# Shaping a minibinder against Streptomyces FlgN

This site on the Streptomyces flagellar protein FlgN poses a problem of mixed chemistry. Its helices present leucine, alanine and aromatic side chains among glutamines, glutamates and arginines, so a binder must cover oily surface without stranding polar groups away from water.

The target sequence is: MDPSTVASLAGSALVAAMATDAWQQARDAVTALWRRDHPDRAEAMEGELTAARTLLLRDDSAAAAATLTQLWQFRLQELLLSDERRTEALTRELHRVAQELARDIAQTAQPGIGSVSMNARATDGGRVYQSAGDMRITER

The starting binder, a 92-residue minibinder, is: KKKKKRSSINELLAELAKILAEFQEFLKHGKDHDDHDDRRKKYRKYYKEMRELFKDMKEEIKKHKGDGGNDDLIRYIFDVFKNPFKNIIKRV

Folding the sequences together gives this model.
Amino acid sequence: MDPSTVASLAGSALVAAMATDAWQQARDAVTALWRRDHPDRAEAMEGELTAARTLLLRDDSAAAAATLTQLWQFRLQELLLSDERRTEALTRELHRVAQELARDIAQTAQPGIGSVSMNARATDGGRVYQSAGDMRITER
Amino acid sequence: KKKKKRSSINELLAELAKILAEFQEFLKHGKDHDDHDDRRKKYRKYYKEMRELFKDMKEEIKKHKGDGGNDDLIRYIFDVFKNPFKNIIKRV
């Protein structure tokens, strides 16, 4: 999958994660990809993403979220292309991280079934067997 | 520069969204869509549009230089994304 497609997926997942409990995990997973070879870039990304989330939480408008999504899609593409020796590997790793983020967001953000209950449903007997829609605390 | 009249914050964000959407659509089609010469011309087009947009953002930031109106999103865009945009053009 090419860098621009992966950057689009990852940018959308990152900004979507800003409003979820998965935010710190999402930020750390993405910045870690650059940390070994480019620690200054990883540190800059961490600060830039944290500032973006602060803006989004304060404004929480669809326009701000859409703007930040497009900007981070572009920023990630630039980061992937900036290290030509690593572009292919970083694109593959970012794609894997983006898929994990999308899965985690779907688990934590769904109010109907509840993300916690989705994991517990695999075990079923011990945690929760929830019949009903708005599942925020069917299990303790 | 020639167009400063319509530099309100909302107009700047709308222009940014339009340029980024077109640019990202162009990037998705990469080499398979255009030959190299056409791609370079389109990169330069988007660079010029973004550079003028950043100039307009810089002027909006100056208008709120005091402690008055604070356009944190515009300031964030200018501070964080001006250099990455320049860098991606250099690679073409």

All structures and binding outcomes here come from computer models, not measurements. Each candidate carries mutations in the binder and is compared with the parent, the best design so far. The binder meets the target through its helices 1 and 3.

## The central face and its neighboring groove

The first candidate combines L13I and F81K. Binder L13 grazes target T67, while F81 rests against target L71, W72 and R75. When these mutations enter the parent, predicted binding is greatly weakened. The model finds no reliable placement for the binder. Putting a charge where a ring met nonpolar surface is a plausible cause, but the mutations cannot be separated.

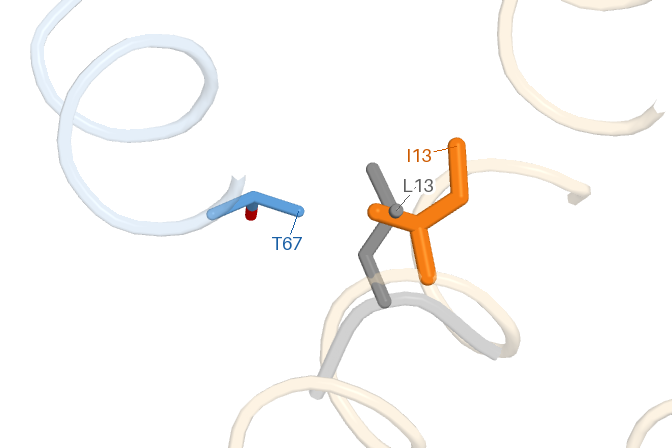
L13I near target T67, overlaid on the parent's pose, with the old side chain gray, the new one orange and target residues blue. The close-ups each come from a single predicted structure, whose polar contacts are dashed; the text follows the consensus of the predictions, so the two can differ.

I74Y alters a binder residue with no lasting target contact. Relative to the parent, it seems to leave predicted complex formation unaffected. The tyrosine also finds no steady partner, so its added surface probably goes unused.

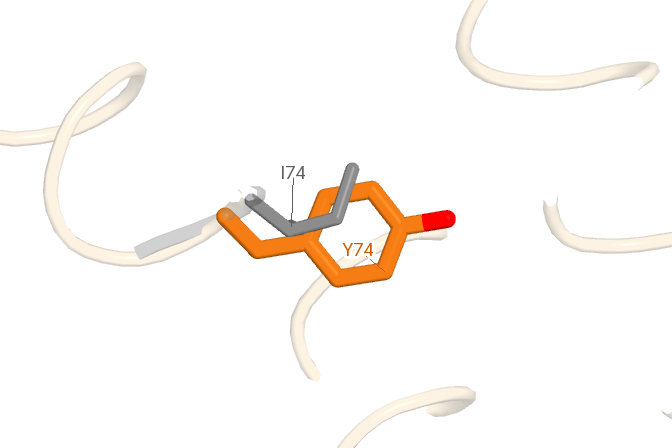
I74Y, with no target residue near enough to draw.

Y76F removes a hydroxyl. Binder Y76 lies in a groove lined by target E48, A51, A52, L55 and L68, hydrogen bonding to W72 and the E48 backbone. The binder's predicted hold becomes looser. Phenylalanine keeps the packing but loses the hydrogen bonds, suggesting that the hydroxyl satisfies polar groups within the groove.

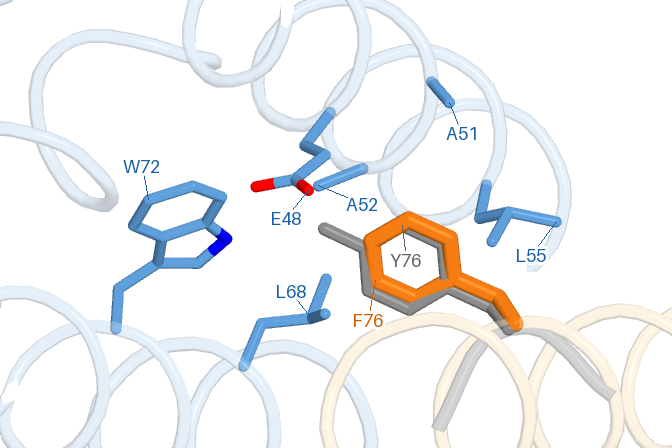
Y76F among target E48, A51, A52, L55, L68 and W72.

A21G and Q24H come together. Both original residues brush target Q70, and Q24 also skims target S8, Q73 and F74. With the pair introduced, predicted binding is essentially unchanged. Histidine meets target S4 and hydrogen bonds to Q77, but contacts elsewhere disappear, perhaps offsetting the gain.

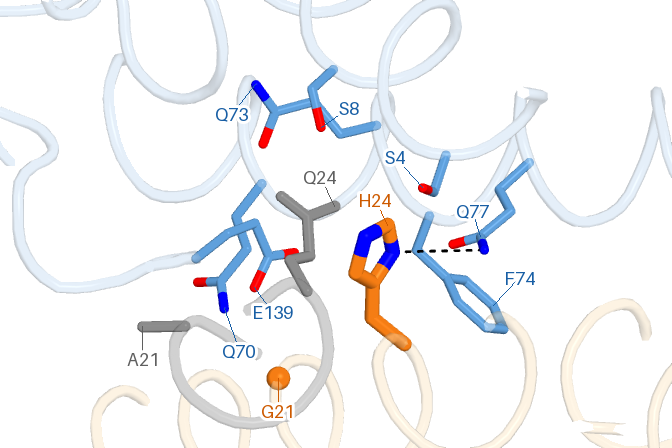
Q24H and A21G, with target residues including S4, Q70, F74 and Q77.

L20I reshapes a side chain lying against target Q70, L71 and F74. It appears neither to favor nor to disfavor the modeled complex. Isoleucine retains target L71 and F74, which may be the contacts that matter for a nonpolar residue.

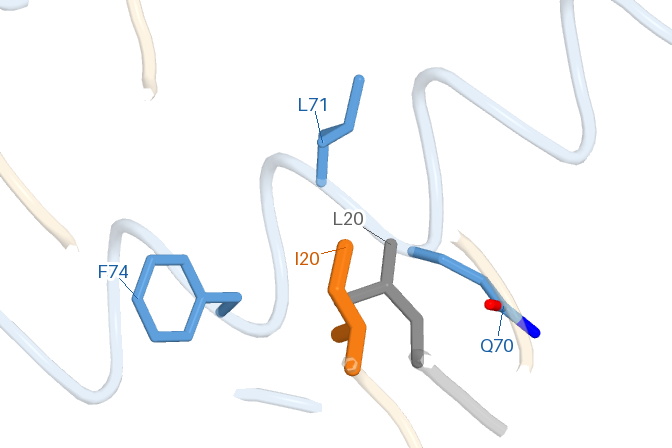
L20I beside target Q70, L71 and F74.

Y76E replaces the groove's hydrogen-bonding tyrosine with an acid. The predicted hold is far looser, and no dependable complex emerges. A carboxylate is probably costly to bury among leucines and alanines, especially near target E48.

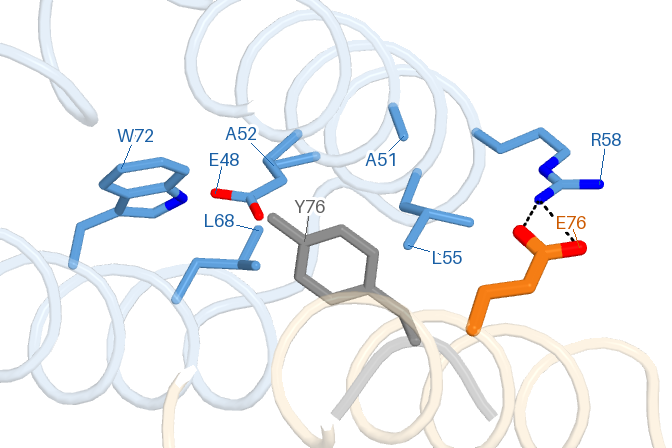
Y76E with target residues including E48, L55, R58 and W72.

L20V and F81N shrink two binder residues that share target L71, with L20 also reaching target F74 and F81 reaching W72. When both are introduced, predicted binding falls sharply. The binder has no convincing placement. Lost nonpolar coverage could explain this, though neither mutation is tested alone.

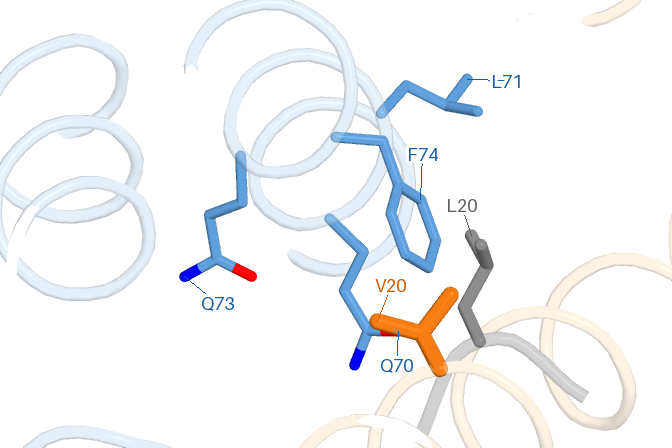
L20V near target Q70, L71, Q73 and F74.

L27Y enlarges a residue touching target Q77. Relative to the parent, predicted complex formation seems unaffected. The ring extends to target L81 while binder R91 loses its packing there, so one contact may simply replace another.

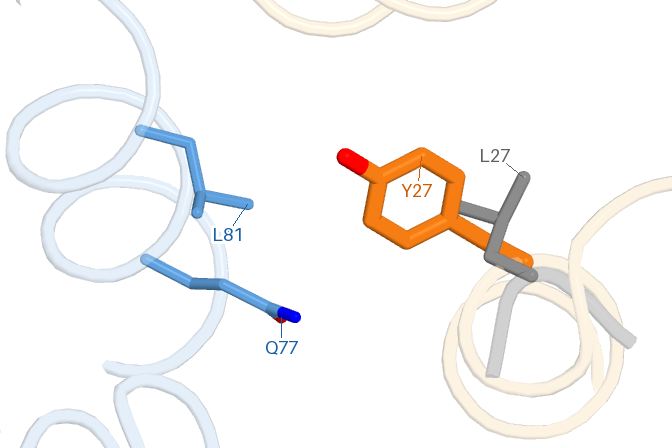
L27Y with target Q77 and L81, the parent overlaid on the new pose.

Y76S keeps a hydroxyl but removes the ring that fills the target's groove. The expected hold is much looser, with no trustworthy docking. Serine is presumably too short to fill the space or deliver its hydroxyl to the same partners.

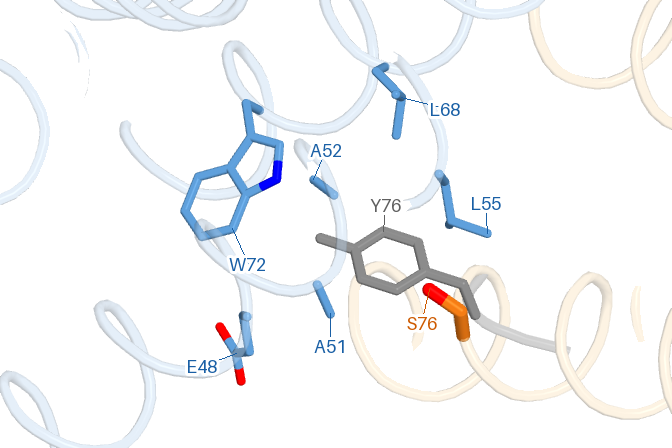
Y76S overlaid on the parent's pose, among target E48, A51, A52, L55, L68 and W72.

## Helix 3 and the target's charged rim

V80I accompanies R91Q. Binder V80 touches target E48, while R91 contacts target L81 and S82, hydrogen bonds to the L81 backbone and forms a salt bridge with target E84. With these mutations, predicted binding stays about the same. Isoleucine still meets E48, and glutamine keeps its L81 interactions. The lost salt bridge may be worth little, as is common for exposed ion pairs.

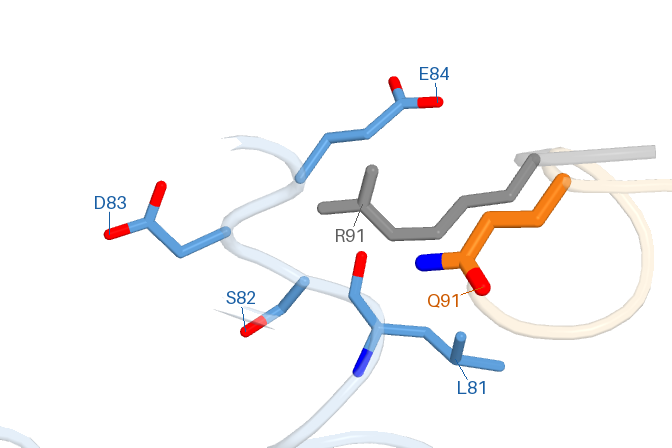
R91Q beside target L81, S82, D83 and E84.

N83D and P84L alter adjacent binder residues. N83 has no steady partner, and P84 sits against target R75 and E78. Relative to the parent, the pair strongly favors predicted complex formation, and this candidate becomes the parent.

Binder D83 forms a salt bridge with target R75, although it also approaches the like-charged E48. L84 keeps proline's contacts and adds target F74. Leucine offers more nonpolar surface and restores the backbone NH that proline lacks, which may steady the helix. This candidate alone cannot divide the credit. Helix 1 also settles differently, with binder L13 and A17 engaging target T67.

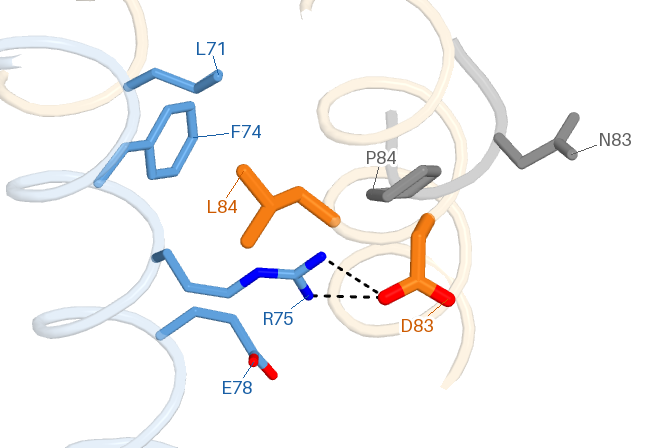
P84L and N83D with target L71, F74, R75 and E78, the previous parent overlaid on the new pose.

Y76W and R91I are tried on this new parent. Binder Y76 now also touches target L71, and R91 pairs with target E78 and contacts S82. The predicted hold becomes far looser. Tryptophan occupies the groove without tyrosine's hydrogen bonds or its L71 contact, while isoleucine meets target L81 but cannot form a salt bridge. Either loss could contribute.

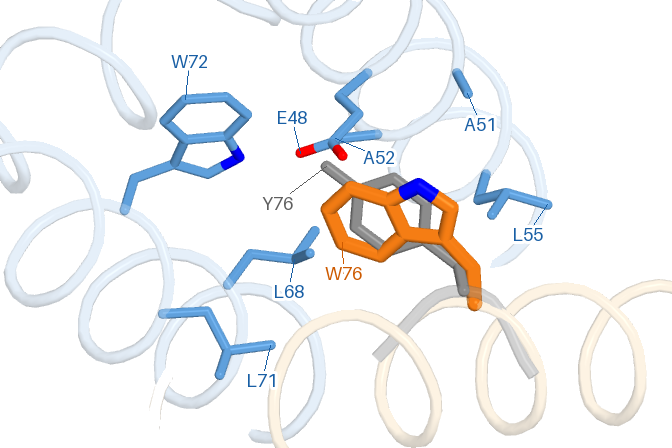
Y76W among target E48, A51, A52, L55, L68, L71 and W72.

F23R and D83A change the binder ring resting on target F74 and the acid paired with target R75. When both are introduced, predicted binding is greatly weakened. Arginine only skims F74, and alanine has no steady partner. Losing aromatic packing is a reasonable suspect, but the salt bridge disappears at the same time.

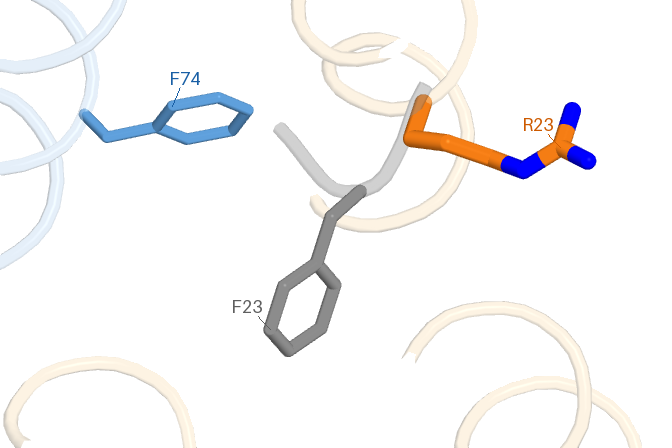
F23R beside target F74.

## Helix 1 and the surface around target T67 and F74

A17T adds a hydroxyl and a methyl to an alanine touching target T67. Relative to the parent, it favors predicted complex formation and is carried forward. Threonine hydrogen bonds to T67 and leans against target Q70. A short polar side chain probably suits this close approach between helices.

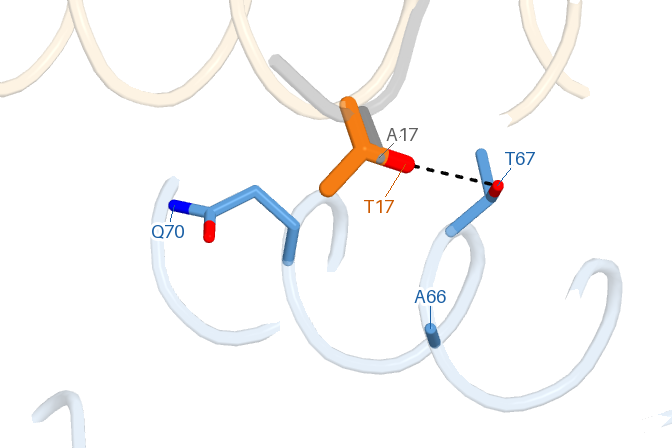
A17T with target A66, T67 and Q70.

F23W comes with Y76F, changing the binder's ring against target F74 and its hydrogen-bonding ring in the groove. The predicted hold is much looser. Tryptophan still meets F74, while phenylalanine again lacks tyrosine's hydrogen bonds. That fits the earlier Y76F result, though the contacts do not explain the larger drop.

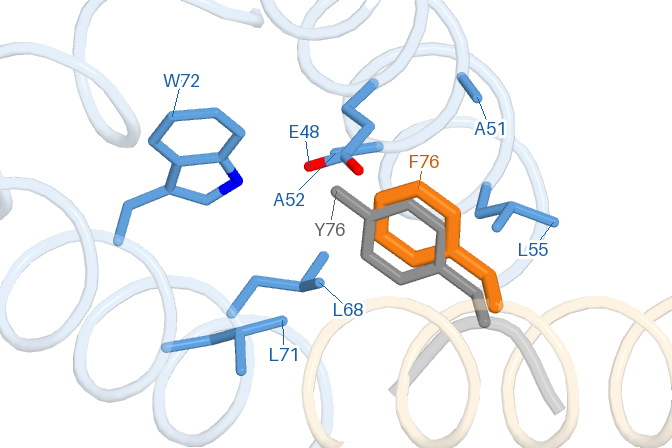
Y76F among target E48, A51, A52, L55, L68, L71 and W72.

L13A shortens a leucine that now lies against target A63 and T67 and hydrogen bonds to T67 through its backbone. When it enters the parent, predicted binding weakens sharply. Alanine makes no lasting contact, and binder N10 and Q24 lose interactions too. Leucine's reach seems to help seat helix 1.

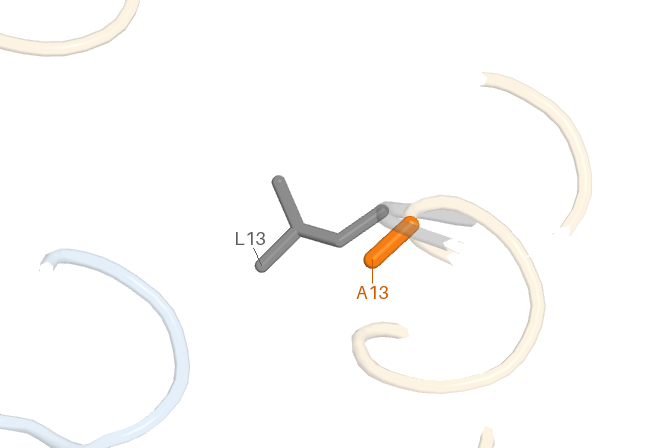
L13A, with the parent overlaid on the new pose and no target residue near enough to draw.

D83Q neutralizes the binder acid lying between target R75 and E48. Predicted complex formation seems unaffected, so the parent keeps D83. Glutamine only grazes these residues, and losing attraction to R75 may be balanced by relief from E48. This suggests that P84L supplies much of the earlier gain, and that F23R matters more than D83A in their joint loss.

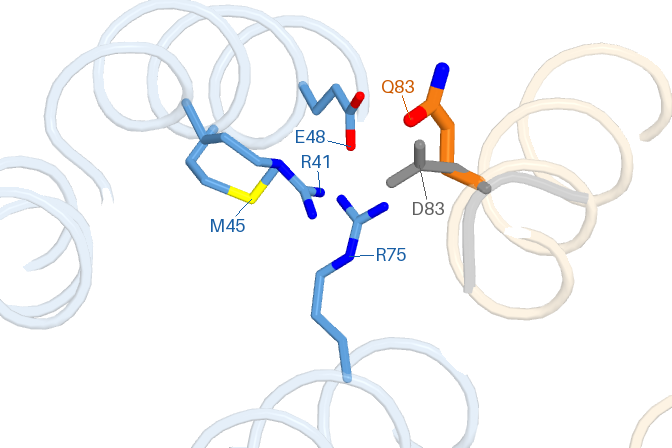
D83Q near target R41, M45, E48 and R75.

Q24L replaces an amide that, in this parent, hydrogen bonds to target Q70, Q77 and the Q73 backbone while touching F74. The predicted hold is far looser. Leucine keeps contact with target F74 and Q77 but loses the hydrogen bonds, and binder N10 and L13 slip off target A63. The position probably needs polar groups, consistent with histidine being tolerated in the starting design.

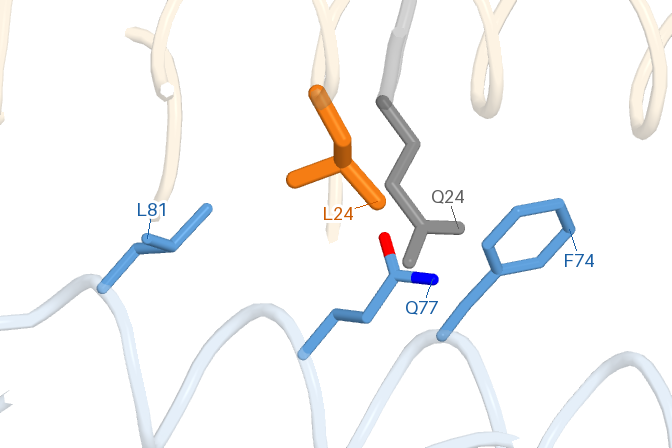
Q24L with target F74, Q77 and L81, the parent overlaid on the new pose.

## What the target asks of a binder

The best design carries A17T, N83D and P84L. It has a confidently modeled interface and is predicted to bind far better than the start.

Its sequence is: KKKKKRSSINELLAELTKILAEFQEFLKHGKDHDDHDDRRKKYRKYYKEMRELFKDMKEEIKKHKGDGGNDDLIRYIFDVFKDLFKNIIKRV

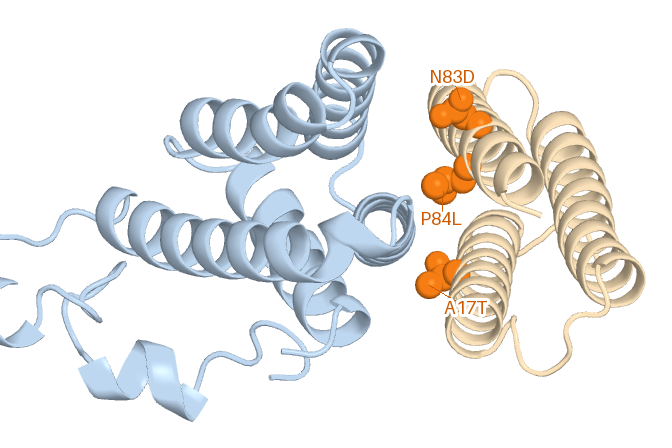
The final complex, with the target pale blue, the binder pale orange and side chains that differ from the start as orange spheres.

The predictions favor tyrosine at binder position 76, where a ring fills the groove and a hydroxyl reaches target W72 and the E48 backbone. Along helix 1, they favor leucine at 13 against target A63 and T67, threonine at 17 to hydrogen bond with T67, and a polar residue such as glutamine at 24 among the target's glutamines.

Around target F74, they favor nonpolar coverage: leucine or isoleucine at binder position 20, and probably phenylalanine at 23 and leucine at 84, although those two are changed only in pairs. Salt bridges from binder positions 83 and 91 appear optional, and extra bulk at 27 or 74 brings no predicted benefit.

The models argue against replacing binder Y76, trimming L13 or making Q24 nonpolar. With less certainty, they also discourage a charge at 23 or a polar replacement for F81.